# Side-chain swaps in a nanobody against UPF0346 protein LBUCD034_1189

The target is UPF0346 protein LBUCD034_1189 from Lentilactobacillus.

Target sequence: MHKTFYQYLMTKRNPGSTDPEAEFANNAFYDQSFPKQEDEFDALSKYLEENASYLPTMEIFDSVWKEYQESF

Starting nanobody, numbered sequentially along the chain: EVQLVESGGGVVQPGGSLRLSCAASGFTFPDGVSYWYRQAAGIERELIASILFKGFKIYVDSVKGRFTISRDNSENTMYLQMNSLRAEDTGLYYCAKPPDDFFDDDDDDYLDHYWGQGTLVTVSS

Backbone model:
Amino acid sequence: MHKTFYQYLMTKRNPGSTDPEAEFANNAFYDQSFPKQEDEFDALSKYLEENASYLPTMEIFDSVWKEYQESF
Amino acid sequence: EVQLVESGGGVVQPGGSLRLSCAASGFTFPDGVSYWYRQAAGIERELIASILFKGFKIYVDSVKGRFTISRDNSENTMYLQMNSLRAEDTGLYYCAKPPDDFFDDDDDDYLDHYWGQGTLVTVSS
Repeated sequence: MHKTFYQYLMTKRNPGSTDPEAEFANNAFYDQSFPKQEDEFDALSKYLEENASYLPTMEIFDSVWKEYQESF
Repeated sequence: EVQLVESGGGVVQPGGSLRLSCAASGFTFPDGVSYWYRQAAGIERELIASILFKGFKIYVDSVKGRFTISRDNSENTMYLQMNSLRAEDTGLYYCAKPPDDFFDDDDDDYLDHYWGQGTLVTVSS
């Protein structure tokens, strides 16, 4: 079974870290509205642009998405 | 022991405003993640607002622009300011806190919140 994007993002969690991808993961863990089963780039991008105040730029998401795609 | 106590509910006319409070003991809000949920009759409890690490705030679409979540660190109290209230906002409002945790728990997510007992908001003419 391959991981969803959310499951991959959770591997980036690191409490107290200032790394942008870790901060993204740390907050997304507690974002109860996160679409955890969503695996399409455009749908995830739309959710994050509209809802994720904790994500300072979409470049962070793009980087994690690229890593996720490369992990398969 | 973690406890949460909501207050400030009441009856208000459509278009009105109400401010709910959530007093906490056993933990401090400044360092924590906290939520507001609501439950209308016959419906599952729904998340409406969150404060995350560093004070980042998230709202669901149905309340964006009308509700504001905030905290007062000196009083260890979380608030929900509700403006432009509508009949569909009627329900029990709960504050919640996730457990301190837990990179090791794969499960998650929802079952382990600490909850208050709720405060009733009725929007009725």

Every structure and every effect on binding described here is a computed prediction, not a measurement.

## D109→F

The starting nanobody is the first baseline. Its D109, an acidic residue in CDR3, has no steady contact with the target. A swap to phenylalanine is predicted to make no real difference, and the baseline stands. The new ring does lie against target Y30 and Q32, so an added contact does not necessarily improve a design.

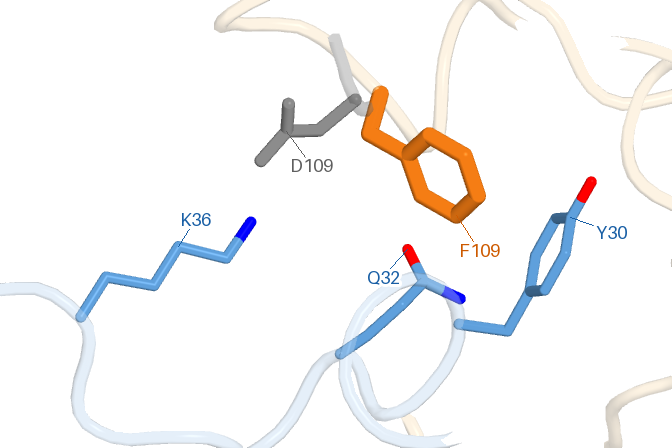
D109→F beside target Y30, Q32 and K36, with the old side chain in gray, the new one in orange and target residues in blue. Here and below, any dashes link polar atoms that lie close in one sampled model; the text counts only contacts that most of the models share.

## Y110→L

The next CDR3 residue, Y110, also lacks a regular partner on the target. The leucine mutant comes out level in the prediction and is not kept. Leucine finds no partner either, which suggests that the interface needs neither the ring nor its hydroxyl.

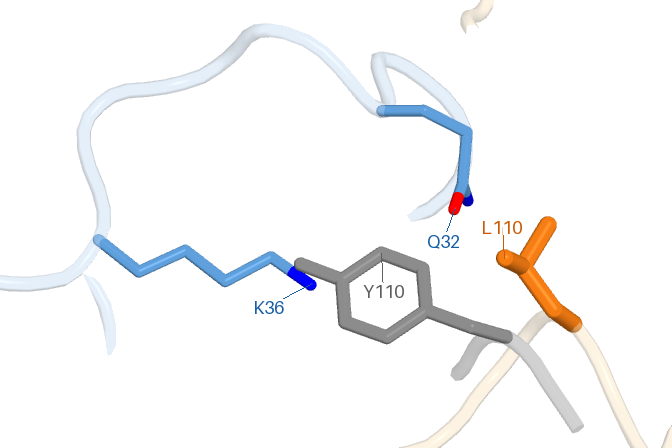
Y110→L, shown with target Q32 and K36.

## F103→Y

F103 in CDR3 rests against target P15, and tyrosine adds a hydroxyl to its ring. The swap is predicted to be harmless, but brings no gain and leaves the baseline unchanged. Y103 has no lasting contact with the target, so the touch on P15 is probably worth little.

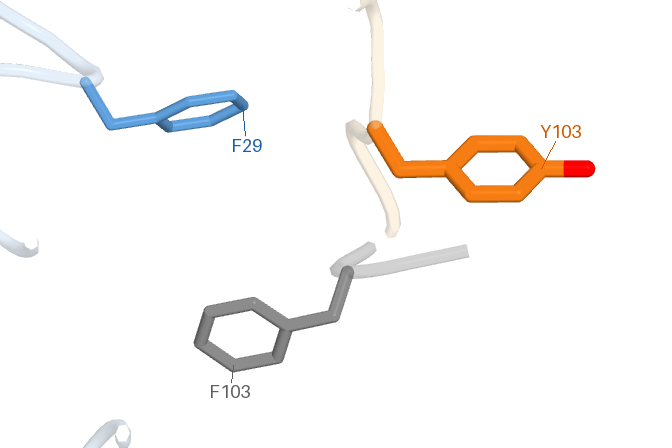
F103→Y with target F29, the old binder laid onto the new pose.

## Y35→W and F53→S

Y35 in CDR1 hydrogen-bonds to the backbone of target Y30 and to Q32, against which it also lies. F53 in CDR2 touches target N26, N27 and Y30, and its backbone bonds to N27. With tryptophan and serine in their places, the mutant comes out behind in the prediction and is dropped.

It cannot be placed on the target with confidence, so its contacts are unknown. Tryptophan may be too bulky and lacks the tyrosine hydroxyl, while serine gives up a broad nonpolar surface. Either swap could be responsible.

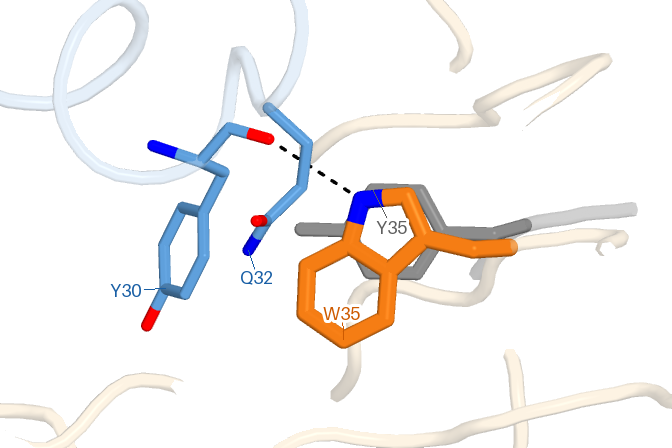
Y35→W, shown with target Y30 and Q32.

## F103→M

Flexible methionine replaces the CDR3 ring that meets target P15. This is expected neither to help nor to hurt, and F103 stays. M103 makes no consistent contact, a further sign that the interface can do without one here.

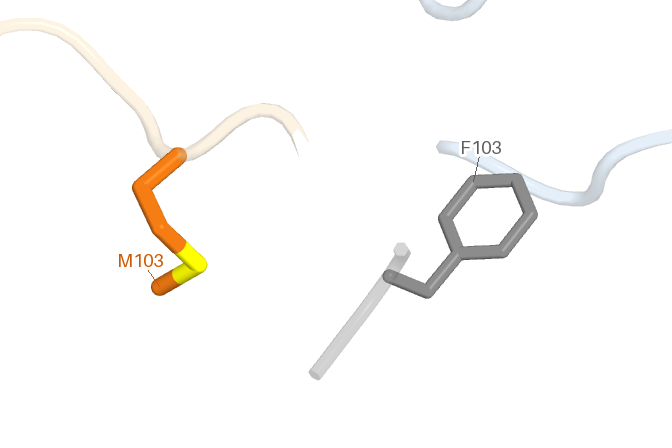
F103→M, with the old binder laid onto the new pose and no target residue near enough to draw.

## Y35→I and L52→H

Binder Y35 has hydrogen bonds to target Q32 and the Y30 backbone, while L52 in CDR2 sits among target N27, Y30, D31 and Y54. Swapping them for isoleucine and histidine is predicted to be very harmful, and neither change is kept.

No reliable binding pose emerges. Isoleucine has neither the reach nor the hydroxyl of tyrosine, and histidine puts a flat, polar ring where a branched hydrocarbon sat. Both are plausible costs, but this mutant cannot separate them.

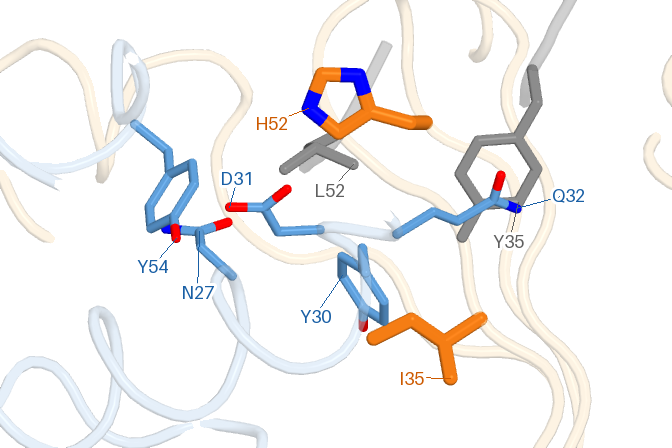
L52→H and Y35→I among target N27, Y30, D31, Q32 and Y54.

## V33→E and F56→W

V33 in CDR1 leans on target Y30, and F56 in CDR2 covers target S53 and Y54. The mutant with glutamate and tryptophan at these positions comes out far behind in the prediction, so the baseline holds.

Its position on the target is too uncertain for contacts to be read. Burying a carboxylate against Y30 would probably strip away its water with little in return, though crowding by the larger ring at binder position 56 may also contribute.

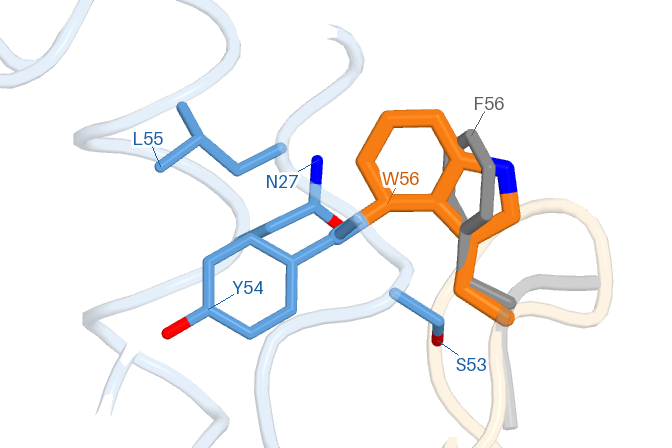
F56→W, shown with target N27, S53, Y54 and L55.

## F53→T and F56→Y

Both swaps fall in CDR2, where F53 meets target N26, N27 and Y30, and F56 meets target S53 and Y54. Together they are predicted to be neutral and are not carried forward.

T53 keeps the backbone hydrogen bond to target N27, adds another hydrogen bond to that residue and still touches Y30, although the N26 contact goes. Y56 has the same partners as the phenylalanine. The new polar bond may make up for threonine's smaller surface, and binder position 53 does not appear to need a ring.

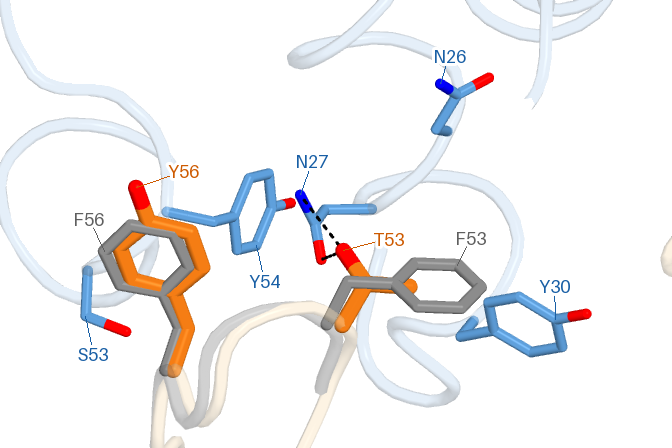
F53→T and F56→Y with target N26, N27, Y30, S53 and Y54.

## L52→F

Binder L52, surrounded by target N27, Y30, D31 and Y54, now changes alone, to phenylalanine. The swap is expected to hurt, and leucine is retained. The prediction settles on no trustworthy arrangement of the complex. Since both side chains are nonpolar, the likely trouble is shape: a longer, rigid ring may not fit the space that leucine fills.

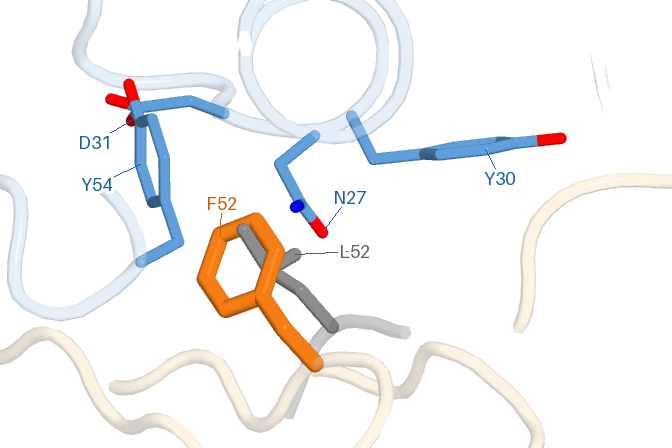
L52→F among target N27, Y30, D31 and Y54.

## Y59→T

Y59 in CDR2 only grazes target N51. Shortening it to threonine leaves the prediction about where it was, and the baseline with it. T59 has no regular target contact. Elsewhere, binder D107 now meets target K36 and binder D108 meets F29 and Y30, without evident net benefit.

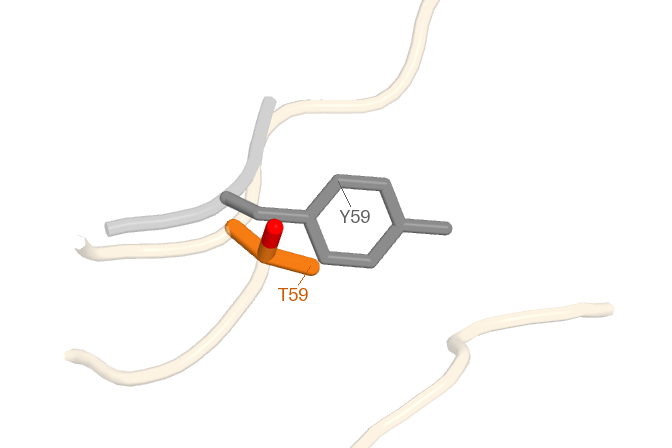
Y59→T, with no target residue close enough to be drawn.

## F103→L

Leucine takes the place of binder F103 next to target P15, keeping the position nonpolar. The mutant ties with the baseline in the prediction and is set aside. L103 preserves the P15 contact, yet fares like tyrosine and methionine, which lose it. That contact therefore seems peripheral.

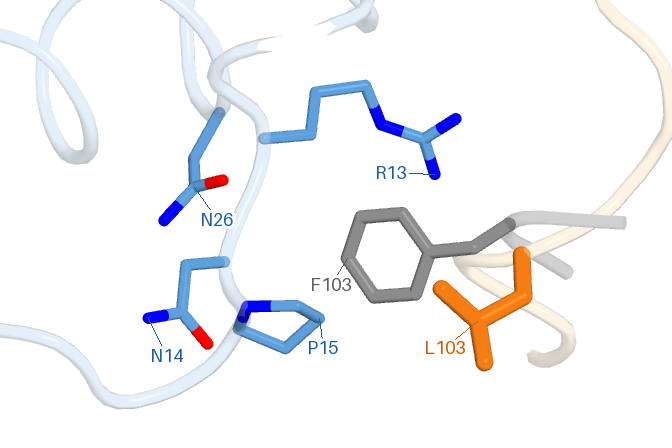
F103→L near target R13, N14, P15 and N26.

## P99→V

P99, near the start of CDR3, just brushes target Y30. The valine mutant comes out ahead in the prediction and becomes the baseline.

V99 itself makes no steady contact with the target. The gain in contacts appears farther along the loop, where binder L111 now settles against target F29 and Y30. Proline restricts the backbone, so replacing it may let CDR3 bring that leucine onto the aromatic rings. A swap can thus matter through the placement of other residues.

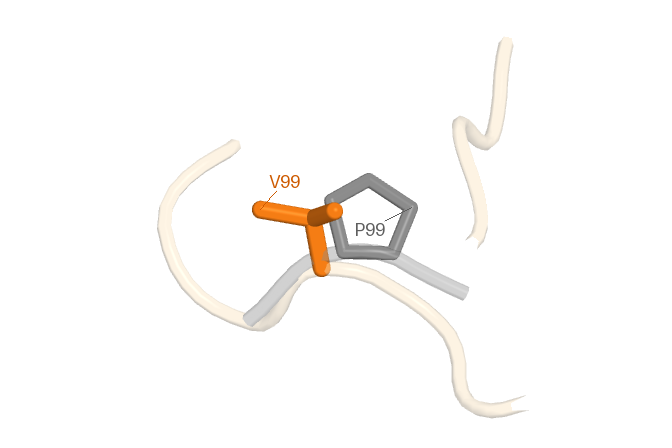
P99→V, with no target residue within drawing distance.

## L52→Q and I58→K

In the baseline carrying V99, binder L52 touches target N27, Y30 and Y54, and I58, also in CDR2, touches D31 and Y54. Introducing glutamine and lysine is expected to hurt badly, and both are discarded.

The complex has no dependable pose. Although lysine might in principle pair with target D31, both swaps put polar groups where hydrocarbon met target Y54, and losing that cover is a likely cost. Every mutant that replaces L52 falls behind, but the share due to lysine here is unknown.

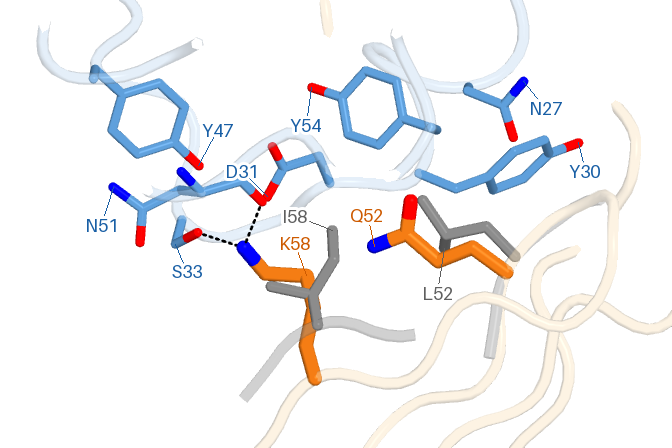
I58→K and L52→Q with target N27, Y30, D31, S33, Y47, N51 and Y54.

## Y35→F

Binder Y35 hydrogen-bonds to the backbone of target Y30 and lies against Q32. Phenylalanine removes only its hydroxyl. That removal is predicted to be harmful, so tyrosine stays.

F35 touches target Y30, but the hydrogen bond and the Q32 contact are gone, and a new contact between binder D108 and target Y6 does not compensate. With the ring preserved and nothing else swapped, this is the cleanest evidence that the hydroxyl helps to anchor the nanobody.

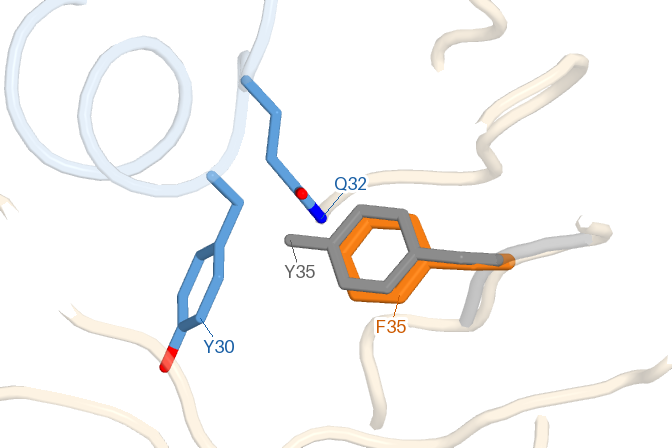
Y35→F beside target Y30 and Q32.

## F56→Y

Binder F56, which lies over target S53 and Y54, becomes tyrosine, this time with no accompanying swap. The prediction shows no appreciable change, and the baseline keeps F56. Tyrosine meets the same residues, suggesting that the ring does the work here and a hydroxyl is merely tolerated.

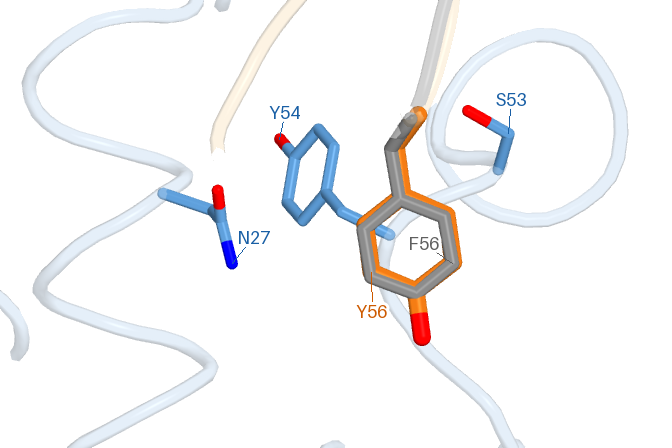
F56→Y, shown with target N27, S53 and Y54.

## D108→I

D108 belongs to an acidic run in CDR3 and has no stable target contact in the baseline. The isoleucine mutant comes out even in the prediction and is not adopted. I108 reaches target Q7 and M10, and methionine is a natural partner for a nonpolar side chain. The contacts do not explain why no gain follows.

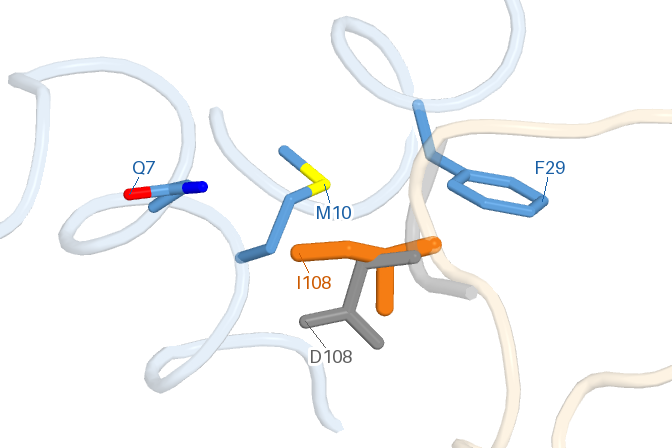
D108→I near target Q7, M10 and F29.

## D100→L

D100 in CDR3 makes only glancing contact with target Y30. A swap to leucine is predicted to be neither helpful nor harmful, so aspartate remains. L100 rests more fully on Y30. That ring already has several binder partners, and another may have little left to cover.

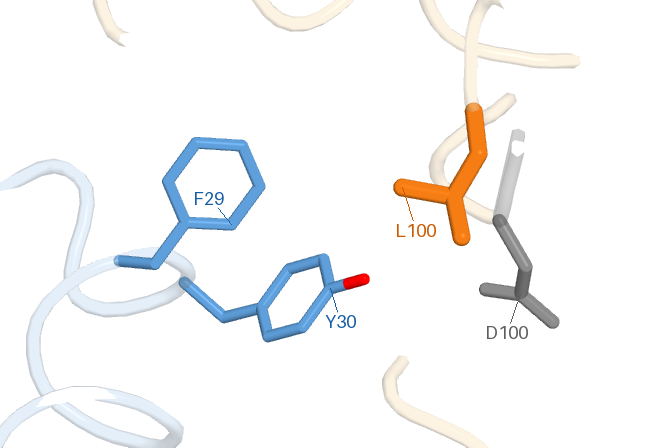
D100→L beside target F29 and Y30.

## I58→L and D109→F

I58 in CDR2 touches target D31 and Y54, whereas D109 in CDR3 has no steady partner. With leucine and phenylalanine at these positions, the mutant comes out ahead in the prediction. Both swaps join V99 in the baseline.

L58 keeps the partners of isoleucine. F109 lies against target Y6, Q7, M10 and F29, a largely nonpolar helical patch well suited to an aromatic ring. In the starting nanobody, the same swap met Y30 and Q32 and was neutral, so the V99 loop may present the ring differently. Leucine could also fit its own site better, however. Neither swap is tested alone alongside V99, and the credit belongs to the pair.

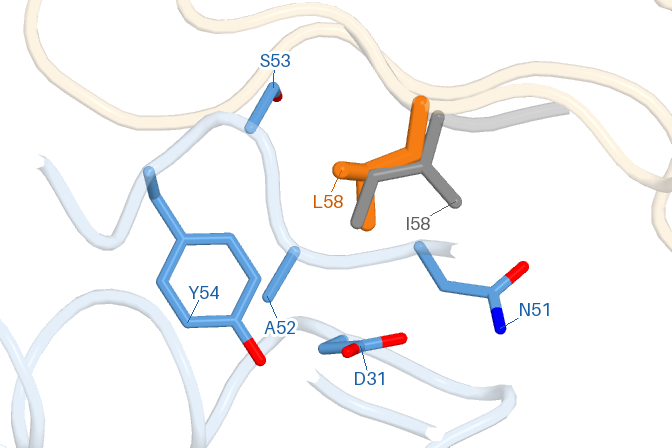
I58→L with target D31, N51, A52, S53 and Y54.

## F53→L

In this baseline, binder F53 touches target N27 and Y30, and its backbone hydrogen-bonds to N27. Replacing it with leucine is expected to help, and the swap is kept.

L53 retains those interactions and also reaches target N26, a contact that phenylalanine made in the starting design but no longer makes. The smaller, branched side chain may follow the helix surface more closely. This agrees with the threonine mutant, in which the ring also seemed dispensable.

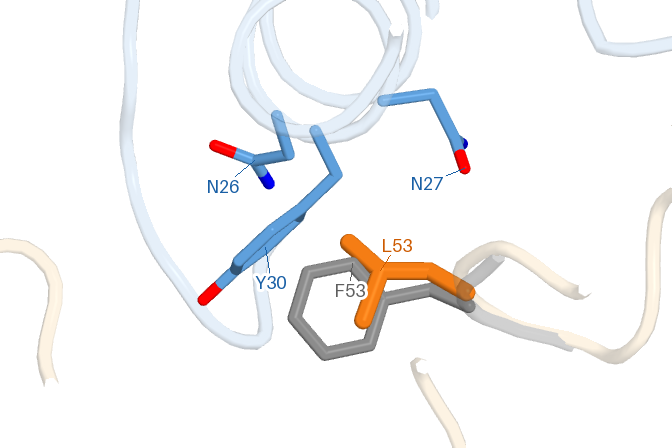
F53→L against target N26, N27 and Y30.

## F53→L, I58→L, P99→V and D109→F together

The best design carries these four swaps. It comes out far ahead of the starting nanobody in the prediction, although confidence in its modelled interface is only moderate.

Final sequence: EVQLVESGGGVVQPGGSLRLSCAASGFTFPDGVSYWYRQAAGIERELIASILLKGFKLYVDSVKGRFTISRDNSENTMYLQMNSLRAEDTGLYYCAKPVDDFFDDDDDFYLDHYWGQGTLVTVSS

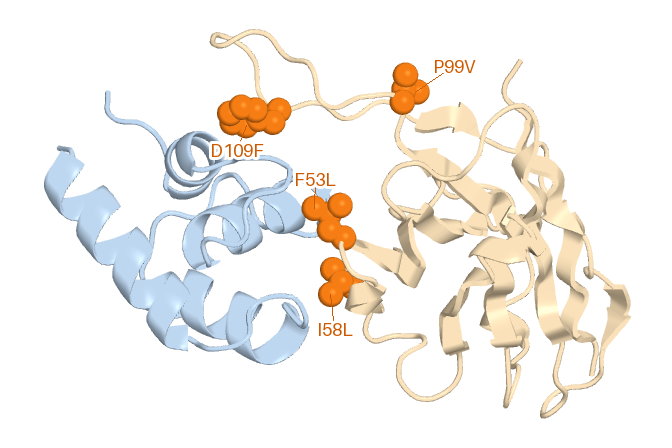
The whole final complex, with the target in pale blue, the binder in pale orange and the side chains that differ from the start as orange spheres.

## What this target wants from a binder

The predictions favor nonpolar side chains of fitting size around target Y30 and Y54. Binder V33, L52, L53 and P98 gather around Y30, while L52, F56 and L58 meet Y54. Leucine is the preferred residue among those tried at binder positions 52 and 53, and position 56 accepts phenylalanine or tyrosine.

Polar links frame this core. Binder position 35 favors tyrosine, whose hydroxyl bonds to the target Y30 backbone. The modelled complex also retains a salt bridge from binder K54 to target E23, bonds from the backbones of binder L53 and K57 to target N27 and S53, and a bond from framework K64 to the target E50 backbone, though their worth is untested. The same is true of the contact between framework L47 and target Q32.

In CDR3, the favored design has valine at position 99, L111 against target F29 and Y30, and F109, gained together with L58, against target Y6, Q7, M10 and F29. The swaps tried at binder positions 59, 100, 103, 108 and 110 matter little, even when they add contacts.

The predictions argue against removing the hydroxyl of binder Y35 or enlarging L52 to phenylalanine. They also disfavor polar or charged residues at binder positions 33, 52 and 58, although that evidence comes only from paired swaps.